An aspartate on one strand of the target, an SRPBCC family protein from Actinomycetes, lay among several side chains of the starting nanobody. A second aspartate sat two residues further on, with arginines on a neighbouring strand. Every structure and binding outcome described here was computed, and nothing was measured.

Target sequence: MMGVMTVTATGAATPELAWRRSYYLQRWTAWAPHLTGVDADTPTLAAGTRGRVEILRIATARFRILRVNPQARTWTWRVRVGPLNLLLDHGLDELPTGTRAWVRIRGPWLILALYRPLMWWALRRLVSATNLGTTLGTDKT

Starting nanobody (VHH), numbered sequentially rather than by an antibody scheme: EVQLVESGGGVVQPGGSLRLSCVASRISFRSKFMAWYRQTPGNQRDWLATISRDYPNKYADSVKGRFTVSRDNAKNTVYLQMNSLRPEDTALYYCRDGFYGYWGQGTLVTVSS

Here is the predicted structure of the unmutated complex.
Amino acid sequence: MMGVMTVTATGAATPELAWRRSYYLQRWTAWAPHLTGVDADTPTLAAGTRGRVEILRIATARFRILRVNPQARTWTWRVRVGPLNLLLDHGLDELPTGTRAWVRIRGPWLILALYRPLMWWALRRLVSATNLGTTLGTDKT
Amino acid sequence: EVQLVESGGGVVQPGGSLRLSCVASRISFRSKFMAWYRQTPGNQRDWLATISRDYPNKYADSVKGRFTVSRDNAKNTVYLQMNSLRPEDTALYYCRDGFYGYWGQGTLVTVSS
């Protein structure tokens, strides 16, 4: 059964900061804790970018960035994990006190329901004014 | 652990060519992308090219047509063939293991008459 789910979160980060967290793919693991690895054919968010993400260190999803609108701070990507296919539209809205992040996810409704709390947590971190981890794929000892 | 060692840098005249090498010791096979970057003093590292097992190579517009990335899987080595070099190509060149984000120490390329 296919469905559509929208998740939102607000926080004190500026839209510019939240956009930088989205735009540099290696920063994704800093705000999206369920993503434990990101590997892509370009370092920044661009239409046509392809890659893979590691989820909770146990699954790998392939992805393709479909659309990026930097002026509107929106972007769209498709994510495939085996037979599962998700289509995600992301956006950031400026607020007087910070930023509202939203994502509209299309896919199997059971998967969307399970993903909802993880996505909310990620969006909260995305718009948090708190300094998130700074290591973007550096050496680990 | 993954260790990346760049080599092949040097001094060349404008219009010249160099081939850089990046040897990965103790391979992590979880990464499917390797990339080349360069850095000039006072600036951030600029992405140049990416090579993978599953996807076509990609290049930044500033080097497309002049630079070619290739890979020798038997030697765990990625190459950057740089042709038609210009003075603005002078930089410290790095390779990167995309999935783990590991950087090499870099190899210096100077393009000067």

In the starting model, the binder's Ser31, Lys32 and Phe33 in CDR1 and Phe99 in CDR3 converged on the target's Asp39. The binder's Thr50 and Lys58 in CDR2 engaged target Asp41, and its framework Trp47 rested against target Thr42 and Pro43. All swaps were made in the binder, and each mutant was compared with the parent, meaning the best design up to that point.

The mutant Arg30→Val + Tyr55→Asn + Arg96→Ser was predicted to be a far weaker binder than the parent. In the parent, Arg30 in CDR1 formed a salt bridge with target Glu54 and a backbone hydrogen bond to target Arg52. Tyr55 in CDR2 lay against target Arg50 and hydrogen-bonded to target Arg62, while Arg96 in CDR3 only grazed the surface. Valine cannot form the salt bridge, but the mutant could not be placed reliably on the target, and no single swap could be blamed.

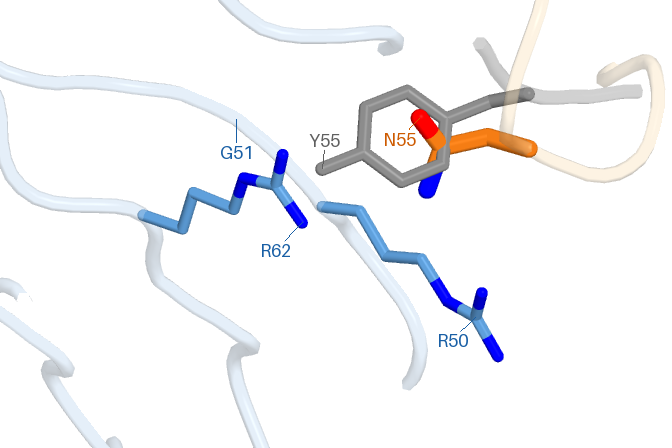
Tyr55→Asn near target Arg50, Gly51 and Arg62, with the old side chain in gray, the new one in orange and target residues in blue. These views use one predicted model apiece and draw its polar contacts as dashes; the description keeps to bonds found in a majority of the models.

After Gly98→Thr, the modelled binder held the target about as tightly as the parent did. Gly98 in CDR3 had only brushed target Gln26, Val38 and Asp39. Threonine supplied a hydroxyl that hydrogen-bonded to Asp39, but the binder's Ser31 lost its own bond to that residue. One donor apparently replaced another, and the parent was retained.

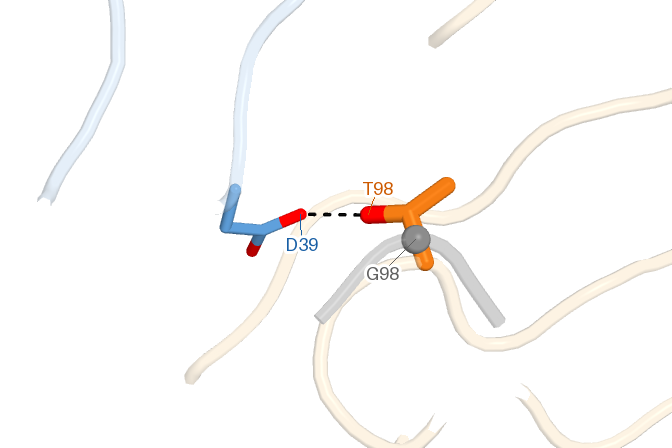
Gly98→Thr beside target Asp39.

When Tyr55→Gly + Gly98→Thr + Phe99→Leu was compared with the parent, its predicted binding was judged better. Thr98 again hydrogen-bonded to target Asp39. Leu99 packed on Asp39 alone, whereas phenylalanine had also covered target Gly37, Arg52 and Glu54, and Gly55 kept only a trace of the tyrosine's contact with target Arg50. Elsewhere in the binder, Lys58 gained packing on target Thr42, Lys32 lost it on target Arg52, and Phe33 lost a backbone bond to Asp39. Since Thr98 alone had been neutral, the smaller side chains may have helped the loops settle, though their contributions were not separated. This mutant became the parent.

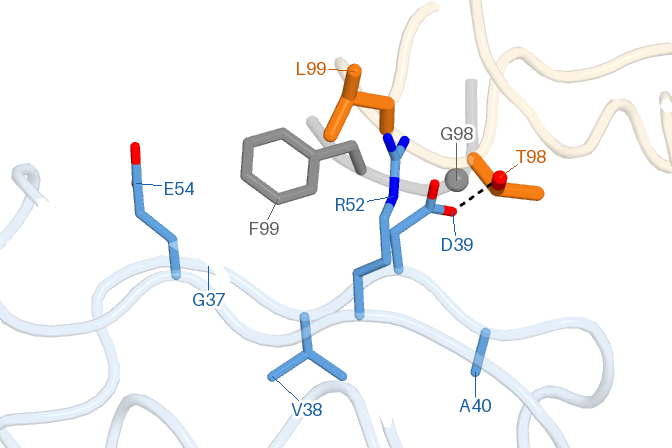
Phe99→Leu and Gly98→Thr with target Gly37, Val38, Asp39, Ala40, Arg52 and Glu54.

Carrying Pro56→Arg, the binder was impaired in predicted binding. The CDR2 proline had packed against target Arg50. Its replacement put a positive charge beside that arginine, and the binder's Phe33 lost contact with target Gly51. Repulsion and the loss of the proline ring could both have contributed.

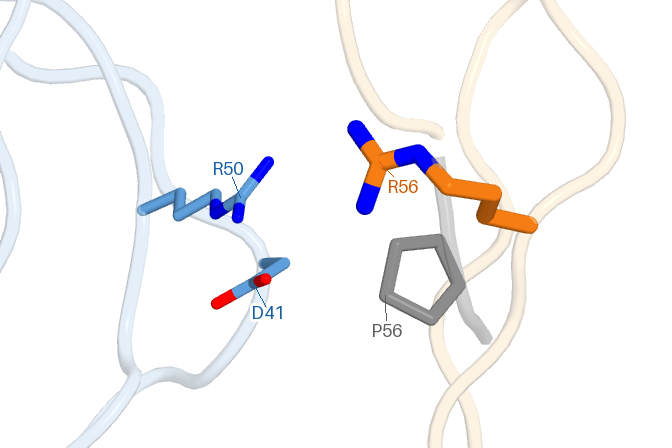
Pro56→Arg near target Asp41 and Arg50.

Phe33→Asn + Pro56→Leu + Leu99→Ile was expected to lower affinity sharply. The parent's Phe33 spread across target Asp39, Ala40, Asp41, Arg50 and Gly51, bridging both strands, while Pro56 rested on Arg50 and Leu99 on Asp39. A small, polar asparagine could hardly cover the same area. No dependable pose emerged, however, and the other two swaps may have shared responsibility.

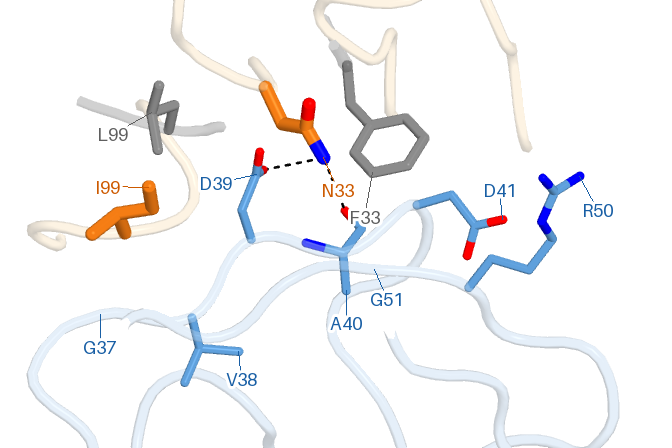
Phe33→Asn and Leu99→Ile with target residues including Asp39, Asp41, Arg50 and Gly51.

Pro56→Gln gave a much weaker binder in the prediction. Glutamine made no lasting contact in place of the proline's packing on target Arg50, and the binder's Lys58 lost its hydrogen bond to the backbone of target Gly48. The binder's Lys32 also moved away from the like charge of target Arg62, without evident benefit. Because a neutral residue fared even worse than arginine, charge alone could not account for this position. Proline probably mattered for its compact shape and its restraint of the loop.

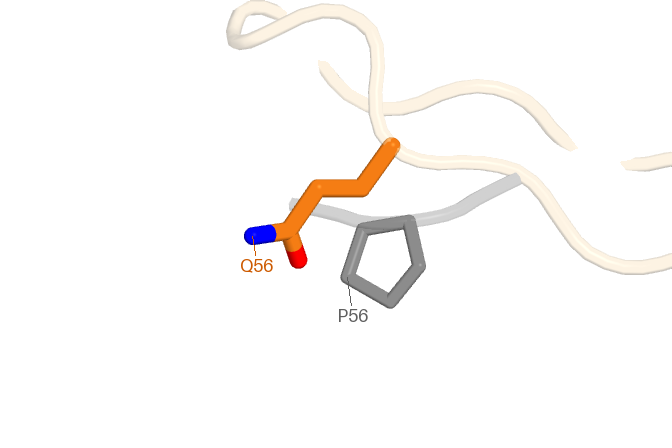
Pro56→Gln, with the old binder laid onto the new pose and no target residue close enough to be drawn.

After Ser52→Tyr + Gly55→Tyr + Arg96→Gln, the binder was computed to hold the target far more loosely. The original residues had made only glancing contacts, Ser52 and Gly55 with target Arg50 and Arg96 with target Gln26. The mutant had no trustworthy pose. Two added rings may have crowded CDR2, although the starting design had accommodated tyrosine at position 55.

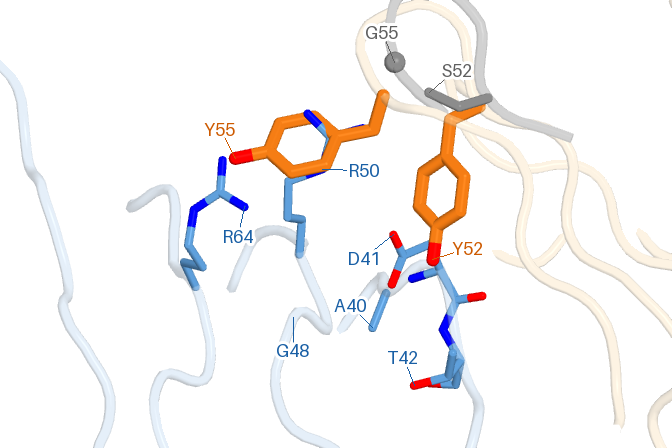
Gly55→Tyr and Ser52→Tyr laid onto the earlier design's pose, near target residues including Asp41, Gly48, Arg50 and Arg64.

Set against the parent, Lys32→Pro was judged better in predicted binding. The CDR1 lysine had placed its positive charge close to target Arg62. Proline removed that pairing and packed against target Arg52, and the binder shifted on the surface. Relief of repulsion, new packing and a stiffer loop were all plausible reasons for the gain. The swap was carried forward.

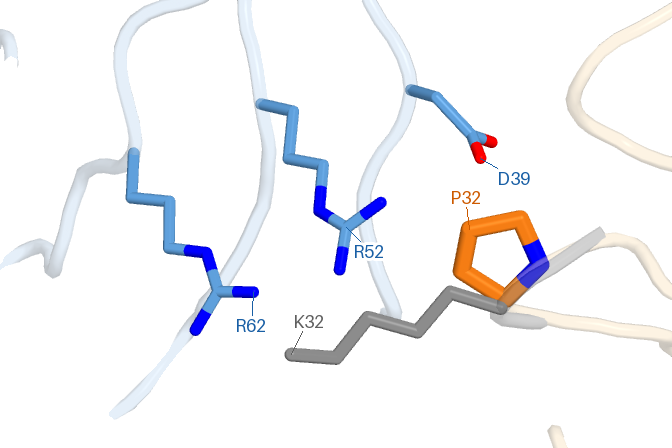
Lys32→Pro with target Asp39, Arg52 and Arg62.

With Phe29→Ser + Pro56→Ser + Lys58→Arg, modelled binding was severely impaired. Position 29 in CDR1 had no steady contact before or after. Ser56 hydrogen-bonded to target Arg50 where proline had packed, and the pose moved. Arg58 kept the lysine's salt bridge with target Asp41 and its packing on Asp41 and Thr42, but lacked the bond to the target's Gly48 backbone. The loss was consistent with the earlier proline replacements, although the swaps were not tested singly here.

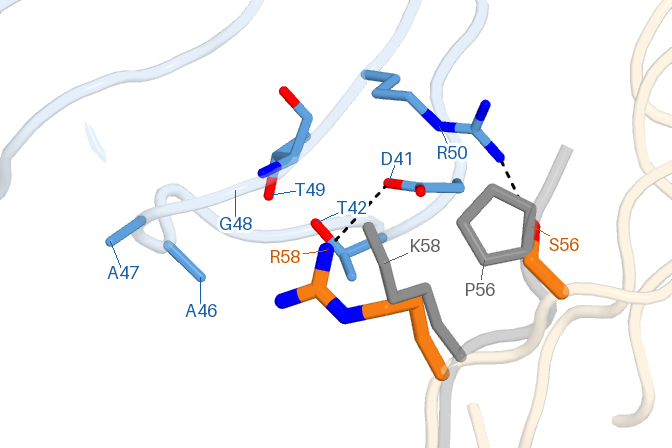
Lys58→Arg and Pro56→Ser near target Asp41, Thr42 and the stretch from Ala46 to Arg50.

Asp54→Tyr + Lys58→Tyr + Leu99→Phe was expected to reduce affinity greatly. The parent's Asp54 in CDR2 had no stable contact, whereas Lys58 paired with target Asp41 and Leu99 both packed on target Asp39 and bonded to it through the backbone. Tyrosine at position 58 could not supply the positive charge, a likely cost. With no credible pose for the mutant, the effects of the three aromatic side chains remained unresolved.

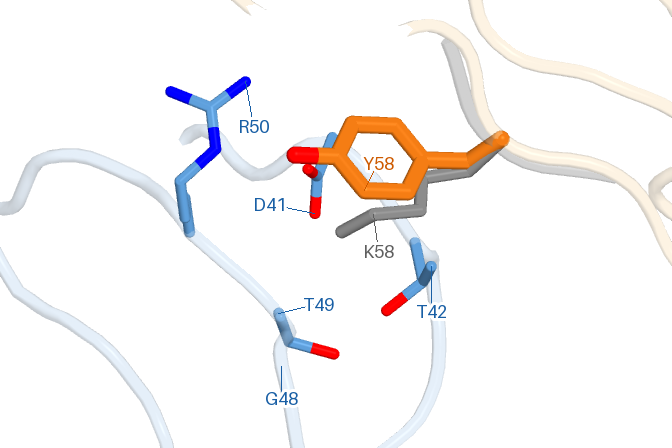
Lys58→Tyr laid onto the earlier design's pose, with target Asp41, Thr42, Gly48, Thr49 and Arg50.

The Ser28→Thr mutant was a weaker predicted binder than the parent. Neither side chain at this CDR1 position touched the target consistently, so the contacts did not explain the result.

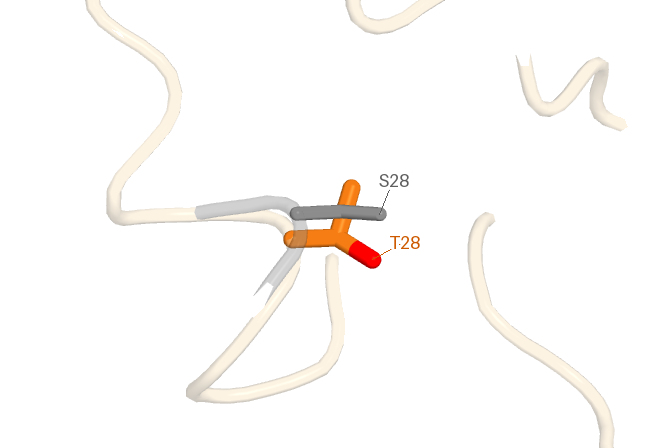
Ser28→Thr, with no target residue close enough to be drawn.

After Phe29→Ser + Lys58→Arg + Tyr100→Arg, the binder was predicted to grip the target more tightly. Arg58 preserved the salt bridge with target Asp41 and the packing on Asp41 and Thr42. It also hydrogen-bonded to the backbones of target Ala47 and Gly48, where lysine had reached only Gly48, and the like-charge approach to target Arg50 disappeared. Arginine's broad, donor-rich tip suits such a cluster of oxygen atoms. Positions 29 and 100, the latter in CDR3, made no steady contact in either design. The first two swaps had fared badly alongside Pro56→Ser, which pointed to that replacement as the earlier liability, though a benefit from Arg100 could not be excluded. This mutant became the parent.

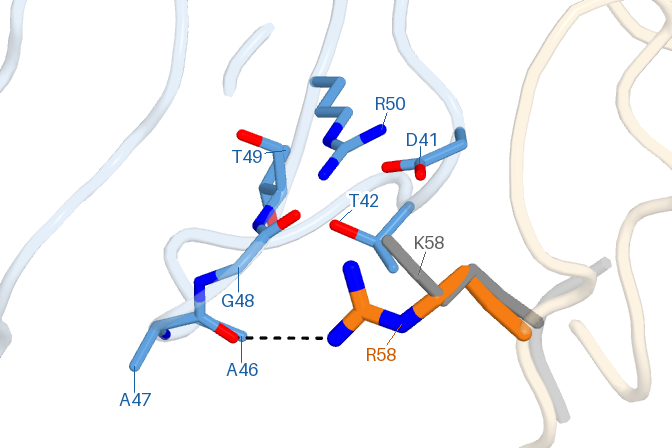
Lys58→Arg with target Asp41, Thr42 and the stretch from Ala46 to Arg50.

In comparison with the parent, Ser52→Asn + Gly55→Pro + Thr98→Ser was judged far worse in computed binding. CDR2 exchanged faint contacts for hydrogen bonds, from Asn52 to target Asp41 and through backbone atoms from Pro55 and Asp54 to target Arg50. The binder's Arg53 also left the vicinity of target Arg52. Ser98, however, only skimmed target Asp39, to which threonine had been bonded. The lost bond or strain in CDR2 may have outweighed these apparent gains.

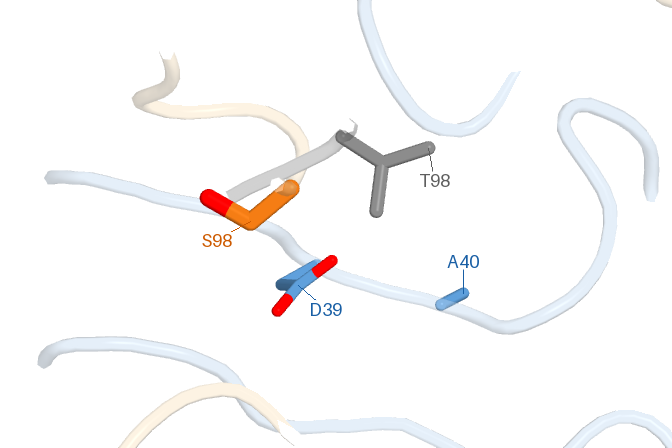
Thr98→Ser beside target Asp39 and Ala40.

Carrying Pro56→Asp + Arg58→His + Leu99→Asn, the binder was strongly impaired in the prediction. These swaps replaced the residues packing on target Arg50 and Asp39, and put a shorter, mostly uncharged histidine where arginine had paired with target Asp41. Aspartate might have complemented Arg50, but no reliable complex was obtained in which to see such a pairing.

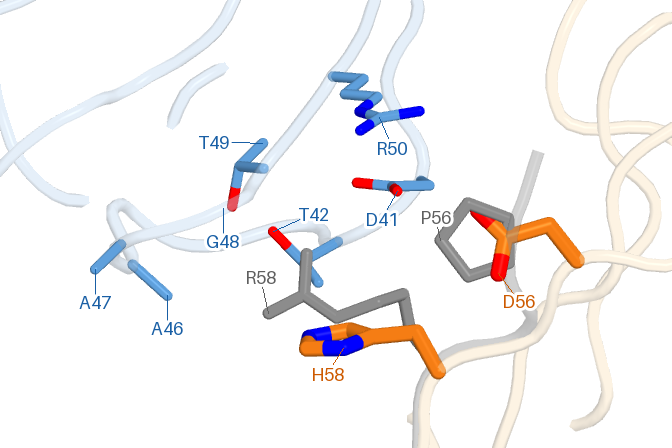
Arg58→His and Pro56→Asp laid onto the earlier design's pose, near target Asp41, Thr42 and the stretch from Ala46 to Arg50.

Thr98→Pro was expected to lower affinity. Proline, which has neither a hydroxyl nor a backbone NH, made only marginal contact with target Asp39 in place of the threonine's hydrogen bond. The binder's Arg53 again moved away from target Arg52 without rescuing the mutant. This single swap suggested that the bond was useful in this parent, although proline may also have distorted CDR3.

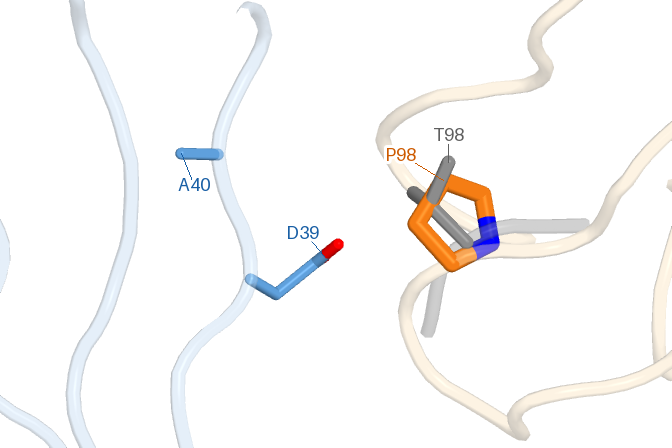
Thr98→Pro beside target Asp39 and Ala40.

Phe33→Asp + Arg58→Ser + Leu99→Ile was modelled as a far weaker binder. It put a negative charge where the phenyl ring had lain across target Asp39 and Asp41, removed the salt bridge to Asp41, and changed the branching of the side chain packed on Asp39. Poor complementarity with this acidic stretch was a reasonable inference, but the pose was too uncertain to confirm it.

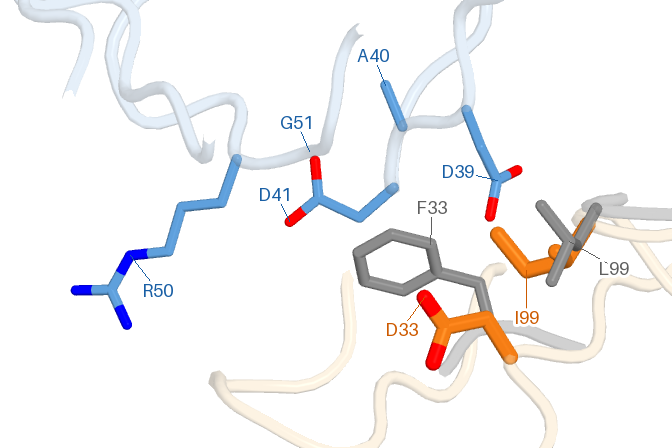
Phe33→Asp and Leu99→Ile laid onto the earlier design's pose, with target Asp39, Ala40, Asp41, Arg50 and Gly51.

After Gly55→Val, the modelled binder held the target more loosely than the parent did. Valine packed on target Arg50, which glycine had hardly reached, and the like-charge contact between the binder's Arg53 and target Arg52 was lost. Both changes looked favourable, so the contacts did not account for the decline. The loop may have preferred a backbone conformation more accessible to glycine.

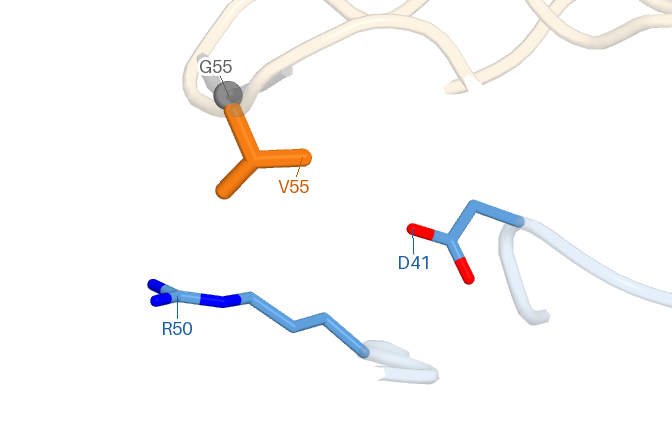
Gly55→Val near target Asp41 and Arg50.

The best design overall carried Phe29→Ser + Lys32→Pro + Tyr55→Gly + Lys58→Arg + Gly98→Thr + Phe99→Leu + Tyr100→Arg. Its interface was modelled with confidence, and its predicted binding was far better than that of the starting nanobody.

Final sequence: EVQLVESGGGVVQPGGSLRLSCVASRISSRSPFMAWYRQTPGNQRDWLATISRDGPNRYADSVKGRFTVSRDNAKNTVYLQMNSLRPEDTALYYCRDTLRGYWGQGTLVTVSS

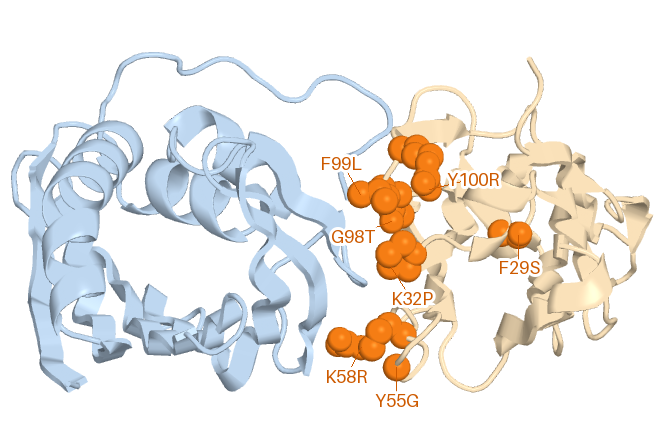
The whole final complex, with the target in pale blue, the binder in pale orange and the side chains that differ from the start as orange spheres.

The predictions favoured a binder organised around the target's two aspartates. Asp39 was best served by a hydrogen bond from Thr98 and by packing and a backbone bond from Leu99. Asp41 called for a long, positive side chain at binder position 58, with arginine also reaching the backbone of target Ala47 and Gly48. The ring of Phe33 spanned both aspartates, though it was replaced only in combination, and the binder's Thr50 and Trp47, never varied, covered target Asp41 to Pro43. Facing the target's arginines, the models preferred compact, uncharged residues: Pro32 against Arg52, and Pro56 with Gly55 beside Arg50. They disfavoured replacing Pro56 or Thr98, enlarging Gly55, placing positive charge at position 32 or 56, and combinations that removed the ring at 33 or the charge at 58. Extra contacts in CDR2 did not by themselves improve predicted binding.